Interviewer: What is the target?

Designer: FlgN, a bacterial flagellar protein. The binder is a nanobody, and the site is a mostly helical surface with hydrophobic side chains set among charged ones.

Interviewer: Here are the sequences, numbered sequentially along each chain rather than by an antibody scheme.

Target: MSHTTSTYFNKLTENLEDQIKIYRHLLEIVRKEKDILVAAELDELNENNRAKEAMLLKLRGLETQRMRLTTDLSSSLNLSVEAPRLLEIANHLNEAQGDRLRNLHSVLTLLLKRVQEYNKQNETLVNSALQNITGAMNALRDSLKEKPTYERKGDKKPTTSRSGQLVSREA

Starting nanobody: EVQLVESGGGLVQAGGSLRLSCAASGSISNFKGVGWYRQAPGKQRVVVASIDILSRIKYSNSVKGRFTISRDNAKNTVYLQMNSLKPEDTAVYYCWLSGTGDVDYWGQGTQVTVSS

The predicted pose of the binder on its target:
Amino acid sequence: MSHTTSTYFNKLTENLEDQIKIYRHLLEIVRKEKDILVAAELDELNENNRAKEAMLLKLRGLETQRMRLTTDLSSSLNLSVEAPRLLEIANHLNEAQGDRLRNLHSVLTLLLKRVQEYNKQNETLVNSALQNITGAMNALRDSLKEKPTYERKGDKKPTTSRSGQLVSREA
Amino acid sequence: EVQLVESGGGLVQAGGSLRLSCAASGSISNFKGVGWYRQAPGKQRVVVASIDILSRIKYSNSVKGRFTISRDNAKNTVYLQMNSLKPEDTAVYYCWLSGTGDVDYWGQGTQVTVSS
């Protein structure tokens, strides 16, 4: 292996290790978000969202660097691929180095999946909370309005559709 | 492993609209990011719009308010709605997916030409 190839490999593994650190932080941030939402701590939610944005920014920078490093490493291995894949590069390295990249890839894949799973759970929690708030506001609004009352007291049959249009009552 | 095919490009007058589509040959729900890049003649490929791993949307300043990115995971498709097009938007537009820790996928590109 050339000295140049070894240098690019080392920089690539450092980049991937840094990405793993960022994903672990992001995972803790999305886990903490669930607790914050349950406790309705607005100030903590804003701080947690700022932390998410900071981590996403760092990750984007690392990914840009990774793309350059994979290109450089691929070229030093004489691979003619416009967008080289990490696992394909691993197949053109010695066994120890290839196994290192495969392991880093597995860890990143697992962390990404867990972050996305927690984020989806948090989105569901927020949406459910918003539906409950919206329903309460609509019920309060309806209870405060004066509107025409249809006399359905004697209607013992379930579920006929009601006439669908509100009529303005000035007279 | 995943192939991307862009469509919806073409020639349009300034002020017009186009909708770009990017069909993926596999699921797009587990990618770190999806987005659109563009490359004007003689220039580097630059980001236009992206959706990150937490579903946050970002736009370049030059397209904010005019372009809208979206995705339909059931159809494995990413969209770019382009309104109020300007001659400066003339470029080849590329669909982009960033894989799980490993792989970026790019489409072949679709030409968008905005005449004055």
């Amino acid at each position: 292996m050339s000295h140049t190839t070894s240098t690019y490999f080392n920089k690539l593994t450092e980049n991937l290790e840094d990405q793993i650190k960022i994903y672990r932080h992001l995972l803790e941030i999305v886990r903490k978000e669930k607790d914050i939402l349950v406790a309705a701590e607005l100030d903590e939610l804003n701080e947690n969202n700022r932390a998410k944005e900071a981590m996403l920014l760092k990750l984007r920078g690392l990914e840009t660097q990774r793309m350059r490093l994979t290109t450089d490493l691929s070229s030093s291995l004489n691979l003619s691929v416009e967008a080289p894949r990490l696992l394909e590069i691993a197949n053109h390295l010695n066994e120890a180095q290839g196994d290192r990249l495969r392991n880093l890839h597995s860890v990143l894949t697992l962390l990404l999946k867990r972050v996305q799973e927690y984020n989806k759970q948090n989105e569901t929690l927020v949406n459910s909370a918003l539906q409950n708030i919206t329903g309460a506001m609509n019920a309060l609004r309806d209870s405060l309005k004066e509107k025409p009352t249809y006399e359905r007291k004697g209607d013992k049959k379930p579920t006929t559709s009601r006439s669908g249009q509100l009529v303005s009552r000035e007279a | 492993e995943v192939q991307l095919v862009e469509s919806g490009g073409g020639l349009v007058q300034a002020g017009g609209s186009l909708r770009l589509s990017c069909a993926a040959s596999g699921s797009i729900s587990n990618f770190k990011g999806v987005g659109w890049y563009r490359q004007a003649p003689g220039k580097q490929r630059v980001v236009v719009a992206s959706i990150d791993i937490l579903s946050r949307i970002k736009y370049s300043n030059s397209v904010k308010g005019r372009f809208t990115i979206s995705r339909d995971n059931a159809k494995n498709t990413v969209y770019l709605q382009m309104n109020s097009l300007k001659p400066e938007d003339t470029a080849v537009y590329y669909c982009w997916l960033s894989g799980t820790g490993d792989v970026d996928y790019w489409g072949q590109g679709t030409q968008v030409t905005v005449s004055s």

How do they meet?

Designer: The nanobody's CDR1 reaches target Glu63 and Gln116, CDR2 lies against Tyr23, Glu53 and Leu56, and CDR3 runs past Arg66, His105 and the loop carrying Arg85. All structures and outcomes here come from computation, not from an assay.

Interviewer: What happens when the nanobody takes Ser50 to Asn, Arg56 to Gly and Asp104 to Ser?

Designer: That variant is predicted to weaken binding. The original residues provide a hydrogen bond to target Arg60 and salt bridges to Glu53 and Arg66, respectively. The model cannot place the variant reliably, so the new contacts are unknown, and the starting design stays.

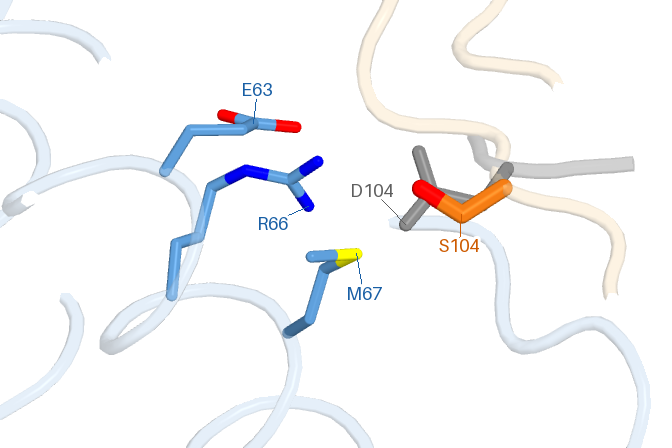
Asp104 to Ser near Glu63, Arg66 and Met67, with the old side chain gray, the new one orange and target residues blue. Only one of the repeated predictions is pictured each time, with dashes for its possible hydrogen bonds; only those that persist from model to model count as bonds in the text.

Interviewer: And Thr100 to Asn, in CDR3?

Designer: Predicted binding is essentially unchanged. Like threonine, asparagine hydrogen-bonds with target His105 and Thr109 and touches Leu112, and it also reaches Leu108. One small polar residue seems to stand in for another, and the mutation is not kept.

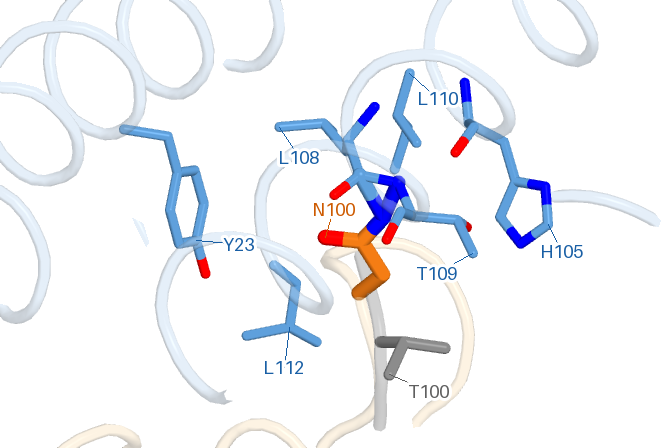
Thr100 to Asn beside target His105, Leu108, Thr109 and Leu112.

Interviewer: What about its neighbor, Gly101 to Asp?

Designer: This is predicted to stabilize the complex. Glycine only grazes target Leu86 and His105, whereas aspartate lies against Arg85 and forms a salt bridge with it. Offering that positive charge a partner plausibly outweighs the contacts lost elsewhere with target Leu56 and Leu112. This becomes the best design so far.

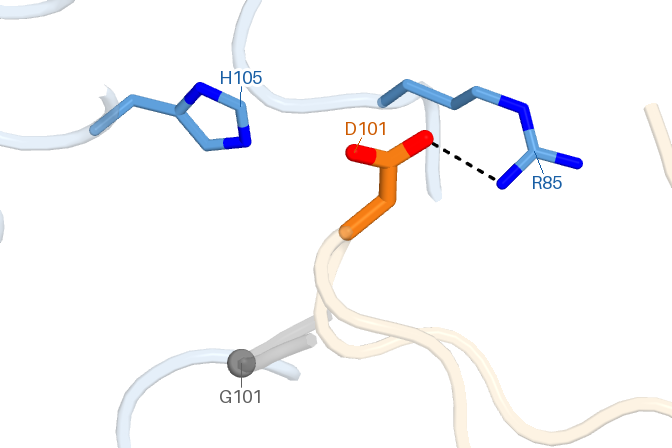
Gly101 to Asp near target Arg85 and His105, with the old binder laid onto the new pose.

Interviewer: Suppose we add Phe31 to Pro in CDR1 and Ile53 to Met in CDR2.

Designer: The pair is predicted to boost binding, and both are carried forward. Proline preserves the backbone hydrogen bond to target Gln116. Isoleucine touches target Leu56 and Leu112, while the longer, flexible methionine reaches Tyr23, Leu59 and Leu112. It may fit that hydrophobic patch better, though the credit cannot be divided.

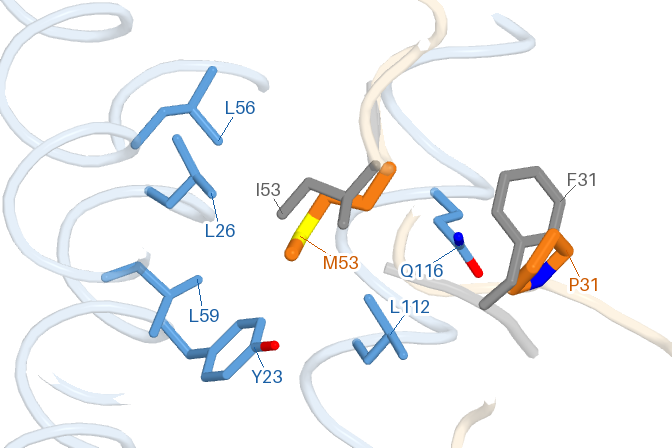
Ile53 to Met and Phe31 to Pro, with target Tyr23, Leu56, Leu59, Leu112 and Gln116.

Interviewer: How does Arg56 to Val fare together with Asp102 to Thr?

Designer: By the model, it is less likely to bind than the best design so far, so both are dropped. Arginine lies along target Lys52 and Leu56 and pairs with Glu53, but the short, uncharged valine makes no lasting contact. Thr102 leaves target Arg66 for His105 and Leu108. The lost salt bridge is a plausible cost, but neither mutation is isolated.

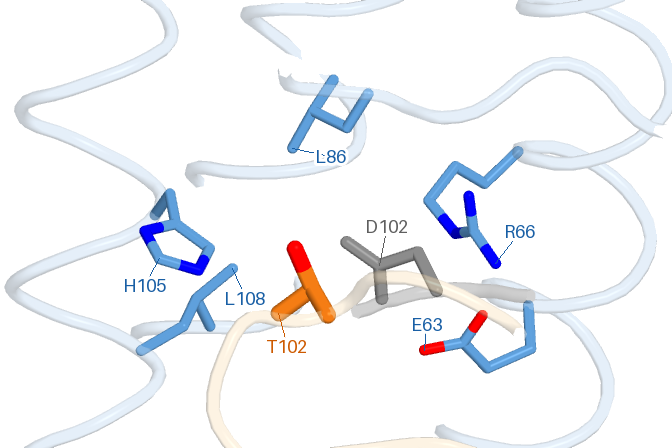
Asp102 to Thr among target Glu63, Arg66, His105 and Leu108.

Interviewer: And Ser55 to Thr with Val103 to Lys?

Designer: The model sees no real change in binding. Threonine gains a hydrogen bond to target Glu123, which serine only brushes. Lysine rests against target Arg85 as valine does, but brings a like charge close. The effects may cancel or may both be small, and neither mutation is kept.

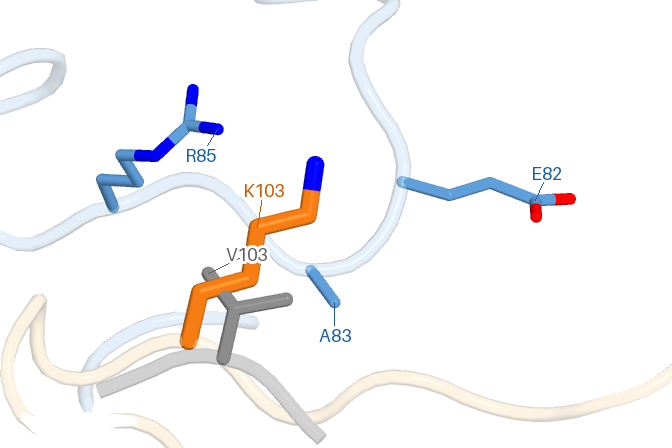
Val103 to Lys beside target Glu82, Ala83 and Arg85.

Interviewer: What comes of Met53 to Thr, Arg56 to Ile and Asp104 to Lys?

Designer: They are predicted to destabilize the complex severely, and are discarded. They replace the residues touching the target's Tyr23 patch, Glu53 and Met67, respectively. No dependable pose emerges, so I can only suspect that shortening a hydrophobic contact while removing a salt bridge is too much.

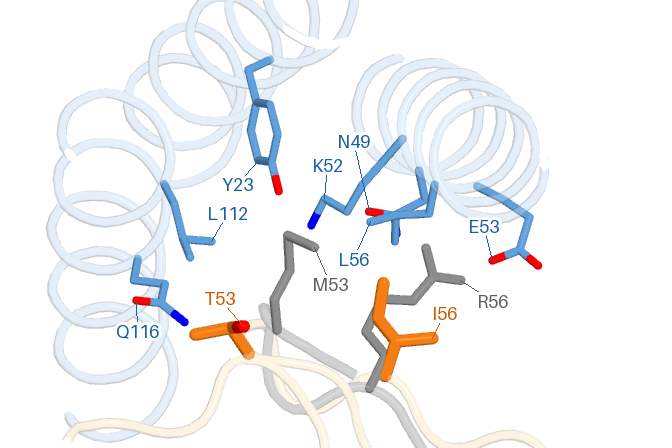
Met53 to Thr and Arg56 to Ile near target Tyr23, Glu53, Leu56 and Leu112, with the variant laid onto the earlier design's pose.

Interviewer: What does Thr100 to Ile do?

Designer: It is predicted to strengthen binding. In the best design so far, threonine only skims target His105 and Leu112, while isoleucine nestles against both and against Leu108. Since polar asparagine made no difference earlier, hydrophobic contact probably matters here. Ile100 is kept, even though nanobody Asp101 loses its salt bridge to Arg85 in this pose.

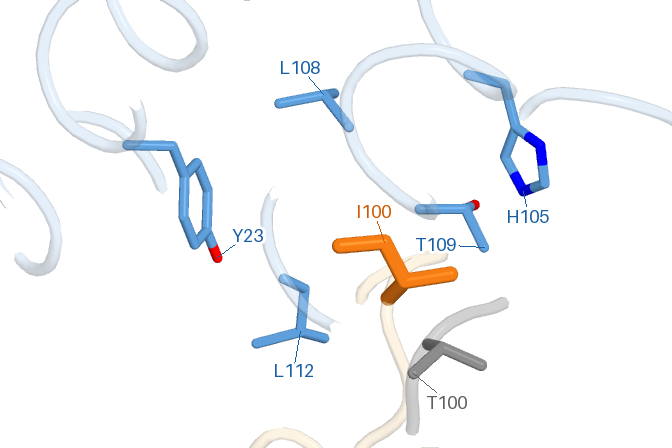
Thr100 to Ile beside target His105, Leu108 and Leu112.

Interviewer: And Asp101 to Leu?

Designer: Predicted binding is diminished, so aspartate stays. It touches target Arg85 and hydrogen-bonds through its backbone to Arg66. Leucine instead meets Leu16, Arg66, Leu86, His105 and Leu108. Touching more residues does not help, perhaps because an acid suits the nearby arginines better.

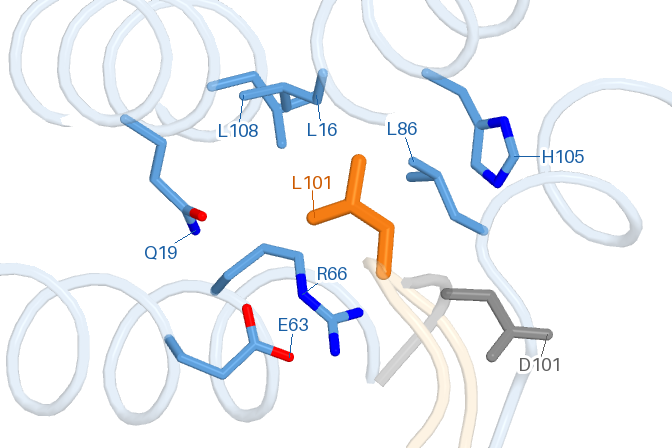
Asp101 to Leu among target Leu16, Arg66, Leu86, His105 and Leu108.

Interviewer: What about Asp101 to Gln?

Designer: That variant is much less likely to bind, by the model, and is set aside. Glutamine touches only target His105, giving up Arg66 and Arg85, and nanobody Asn30 loses its hydrogen bond to Gln116. Polarity alone apparently cannot replace aspartate's charge and short reach.

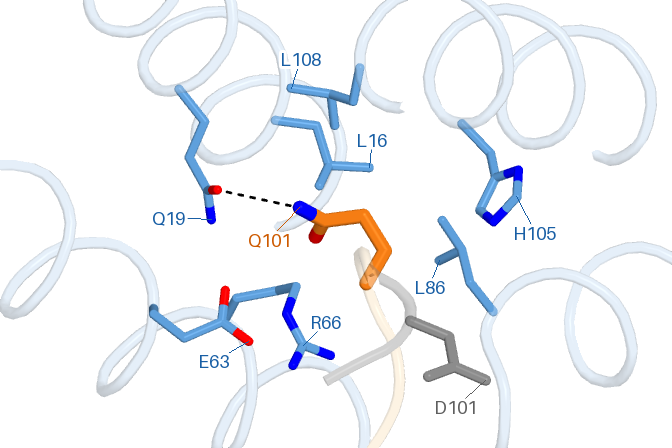
Asp101 to Gln with target Arg66, Leu86 and His105.

Interviewer: Consider Lys32 to Trp, Asp102 to Ser and Tyr105 to Phe in the nanobody.

Designer: Together they are predicted to weaken binding sharply, and none is kept. Lys32's salt bridge to target Glu63 disappears, with tryptophan meeting Tyr23 and Leu59 instead. Ser102 hydrogen-bonds to Arg66 where aspartate made a salt bridge, and Phe105 settles against Arg85, which tyrosine hardly reaches. The binder shifts, possibly to accommodate the bulky tryptophan, but the cause is not isolated.

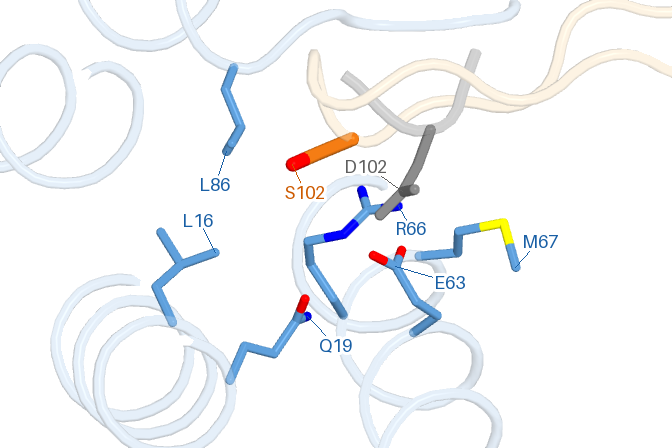
Asp102 to Ser near target Glu63, Arg66 and Met67.

Interviewer: And Lys32 to Leu, Asp102 to Thr and Val103 to Leu?

Designer: This variant is predicted to stabilize the complex greatly, and becomes the best design so far. Leu32 gives up target Glu63 but holds Leu112. Thr102 leaves Arg66 and the like-charged Glu63 to touch Ala83 and hydrogen-bond to the backbone of Pro84. Leu103 moves from Arg85 to Glu63, Arg66 and Met67.

Meanwhile, nanobody Asp101 regains its salt bridge to Arg85 and forms a backbone-to-backbone hydrogen bond with Leu86. CDR3 seems to seat better along the target loop. The gain belongs to the set, since Thr102 also appeared in a variant that fared worse.

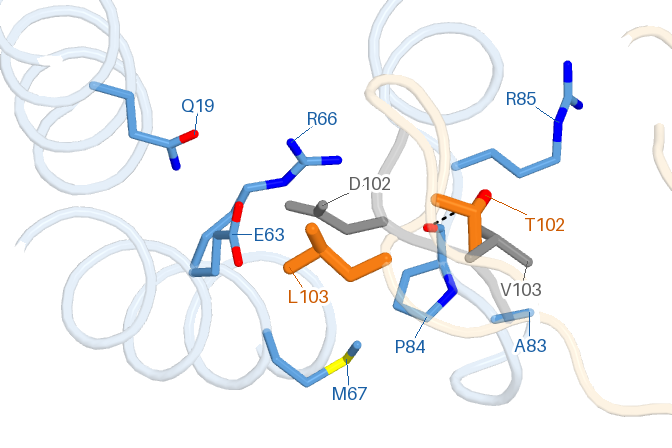
Asp102 to Thr and Val103 to Leu, with target Glu63, Arg66, Met67, Ala83, Pro84 and Arg85.

Interviewer: What if the acid moves along, with Asp101 to Gly and Thr102 to Asp?

Designer: The model predicts a steep weakening of binding, so both are dropped. Asp102 leaves threonine's contacts with target Ala83 and Pro84 and takes over the Arg85 salt bridge. Gly101 has only a backbone hydrogen bond to Glu63. The binder shifts and Pro31 loses its bond to target Gln116, suggesting that the acid's exact position matters.

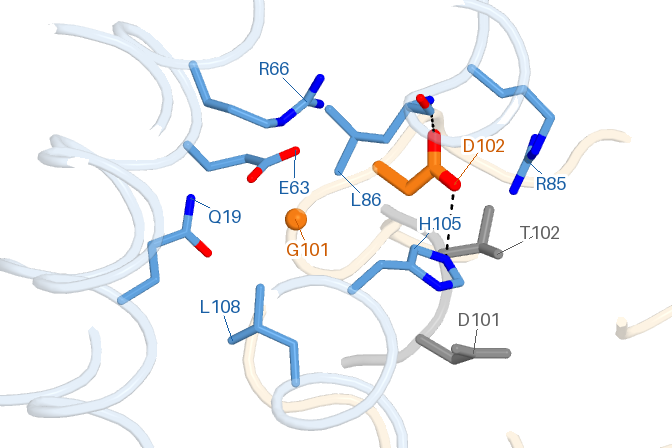
Asp101 to Gly and Thr102 to Asp near target Glu63, Arg66, Arg85 and Leu86, with the old binder laid onto the new pose.

Interviewer: How about Asn30 to His, Ile100 to Phe and Asp101 to Tyr?

Designer: By the model, this is far less likely to bind, and it is not kept. Rings replace the residues that hold target Gln116, the Leu108 patch and the Arg85 loop, respectively. Crowding or the lost charge could be responsible, but the placement is too uncertain to tell.

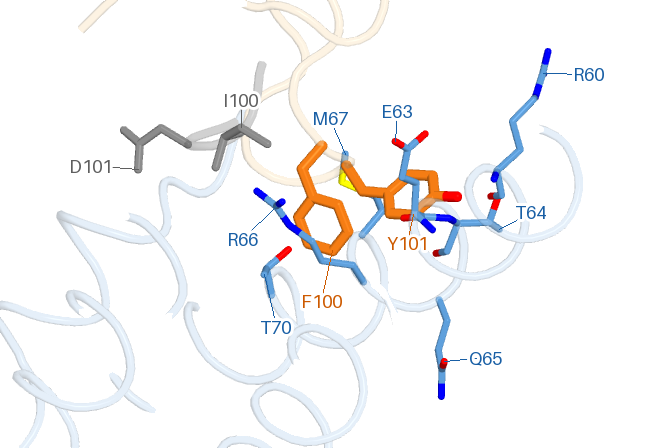
Asp101 to Tyr and Ile100 to Phe near target Glu63, Arg66 and Met67, with the variant laid onto the earlier design's pose.

Interviewer: And Ser55 to Arg with Asp101 to Asn?

Designer: These are predicted to diminish binding greatly, and both are discarded. Arg55, like serine, scarcely reaches target Glu123. Asparagine has aspartate's shape without its charge, and it contacts only His105, losing the Arg85 salt bridge and the hydrogen bonds to the backbone of Leu86 and Leu87. The pose changes too. The contacts point to position 101, though it does not change alone.

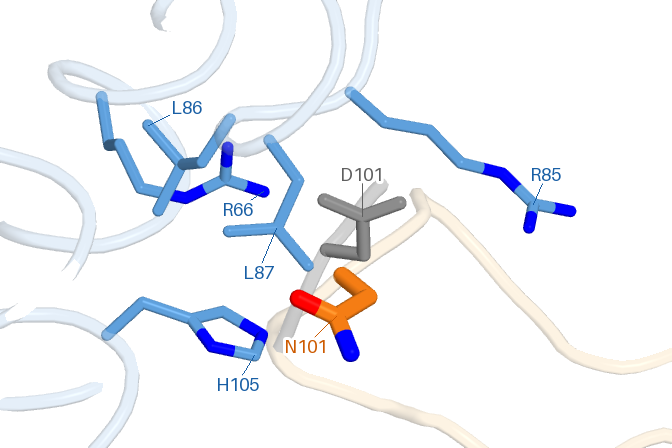
Asp101 to Asn with target Arg66, Arg85, Leu86, Leu87 and His105.

Interviewer: What happens with Ile100 to Phe and Thr102 to Asp?

Designer: The complex is predicted to be strongly destabilized, so neither stays. Phenylalanine retains target His105 and Leu108 and adds Leu86, but loses Leu112. Asp102 trades Ala83 and Pro84 for Arg85 and His105. The binder moves, and Leu32 comes off target Leu112. The ring may be too large, or adjacent acids may disturb CDR3.

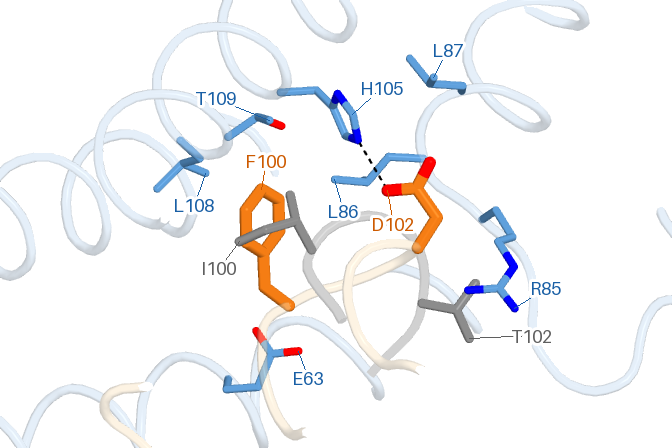
Ile100 to Phe and Thr102 to Asp near target Arg85, Leu86, His105 and Leu108.

Interviewer: And Asp101 to Gly by itself?

Designer: It is predicted to weaken binding drastically, and aspartate is retained. Glycine holds no persistent contact where aspartate engages target Arg66, Arg85, Leu86, Leu87 and His105. The binder shifts and CDR1 loses its grip on Lys113 and Leu112. This one side chain appears to anchor the whole pose.

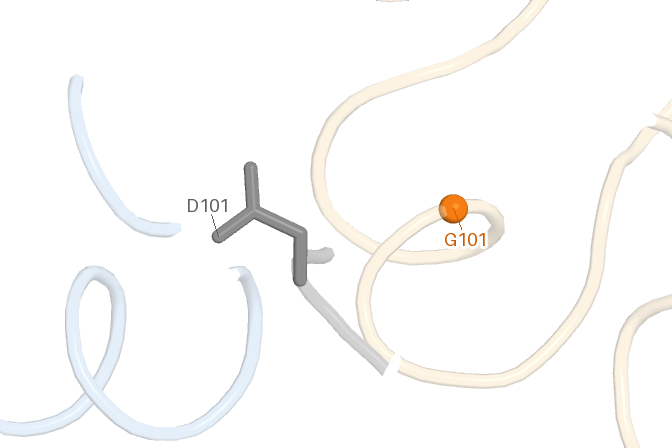
Asp101 to Gly, with the old binder laid onto the new pose and no target residue close enough to be drawn.

Interviewer: Which design is best overall?

Designer: The one carrying Phe31 to Pro, Lys32 to Leu, Ile53 to Met, Thr100 to Ile, Gly101 to Asp, Asp102 to Thr and Val103 to Leu. It is far more likely to bind than the start, by the model, and its interface is predicted with confidence.

Final nanobody: EVQLVESGGGLVQAGGSLRLSCAASGSISNPLGVGWYRQAPGKQRVVVASIDMLSRIKYSNSVKGRFTISRDNAKNTVYLQMNSLKPEDTAVYYCWLSGIDTLDYWGQGTQVTVSS

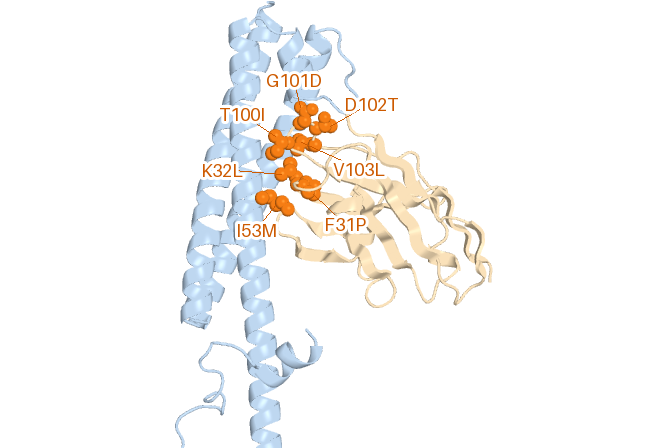
The whole final complex, with the target pale blue, the binder pale orange and side chains that differ from the start as orange spheres.

Interviewer: So what does this target want from a binder?

Designer: Most clearly, the predictions favor aspartate at nanobody position 101, pairing with target Arg85 and hydrogen-bonding to the backbone of Leu86 and Leu87. Next to it, they favor a medium-sized hydrophobic residue, Ile100, against target His105, Leu108 and Leu112.

With support only from combined mutations, they favor a small, neutral Thr102 at the target loop, Leu103 against Met67, Leu32 against Leu112 and Met53 across Tyr23 and Leu56. Arg56 pairs with target Glu53, and every variant replacing it fares worse, though always alongside other changes. Asn30 and the backbones of Pro31 and Met53 hold target Gln116.

They disfavor removing the acid at 101 or moving it to 102 and, less certainly, bulky rings at 32 and 100. Extra contacts appear to be worth little when they come at the expense of the anchor on the Arg85 loop.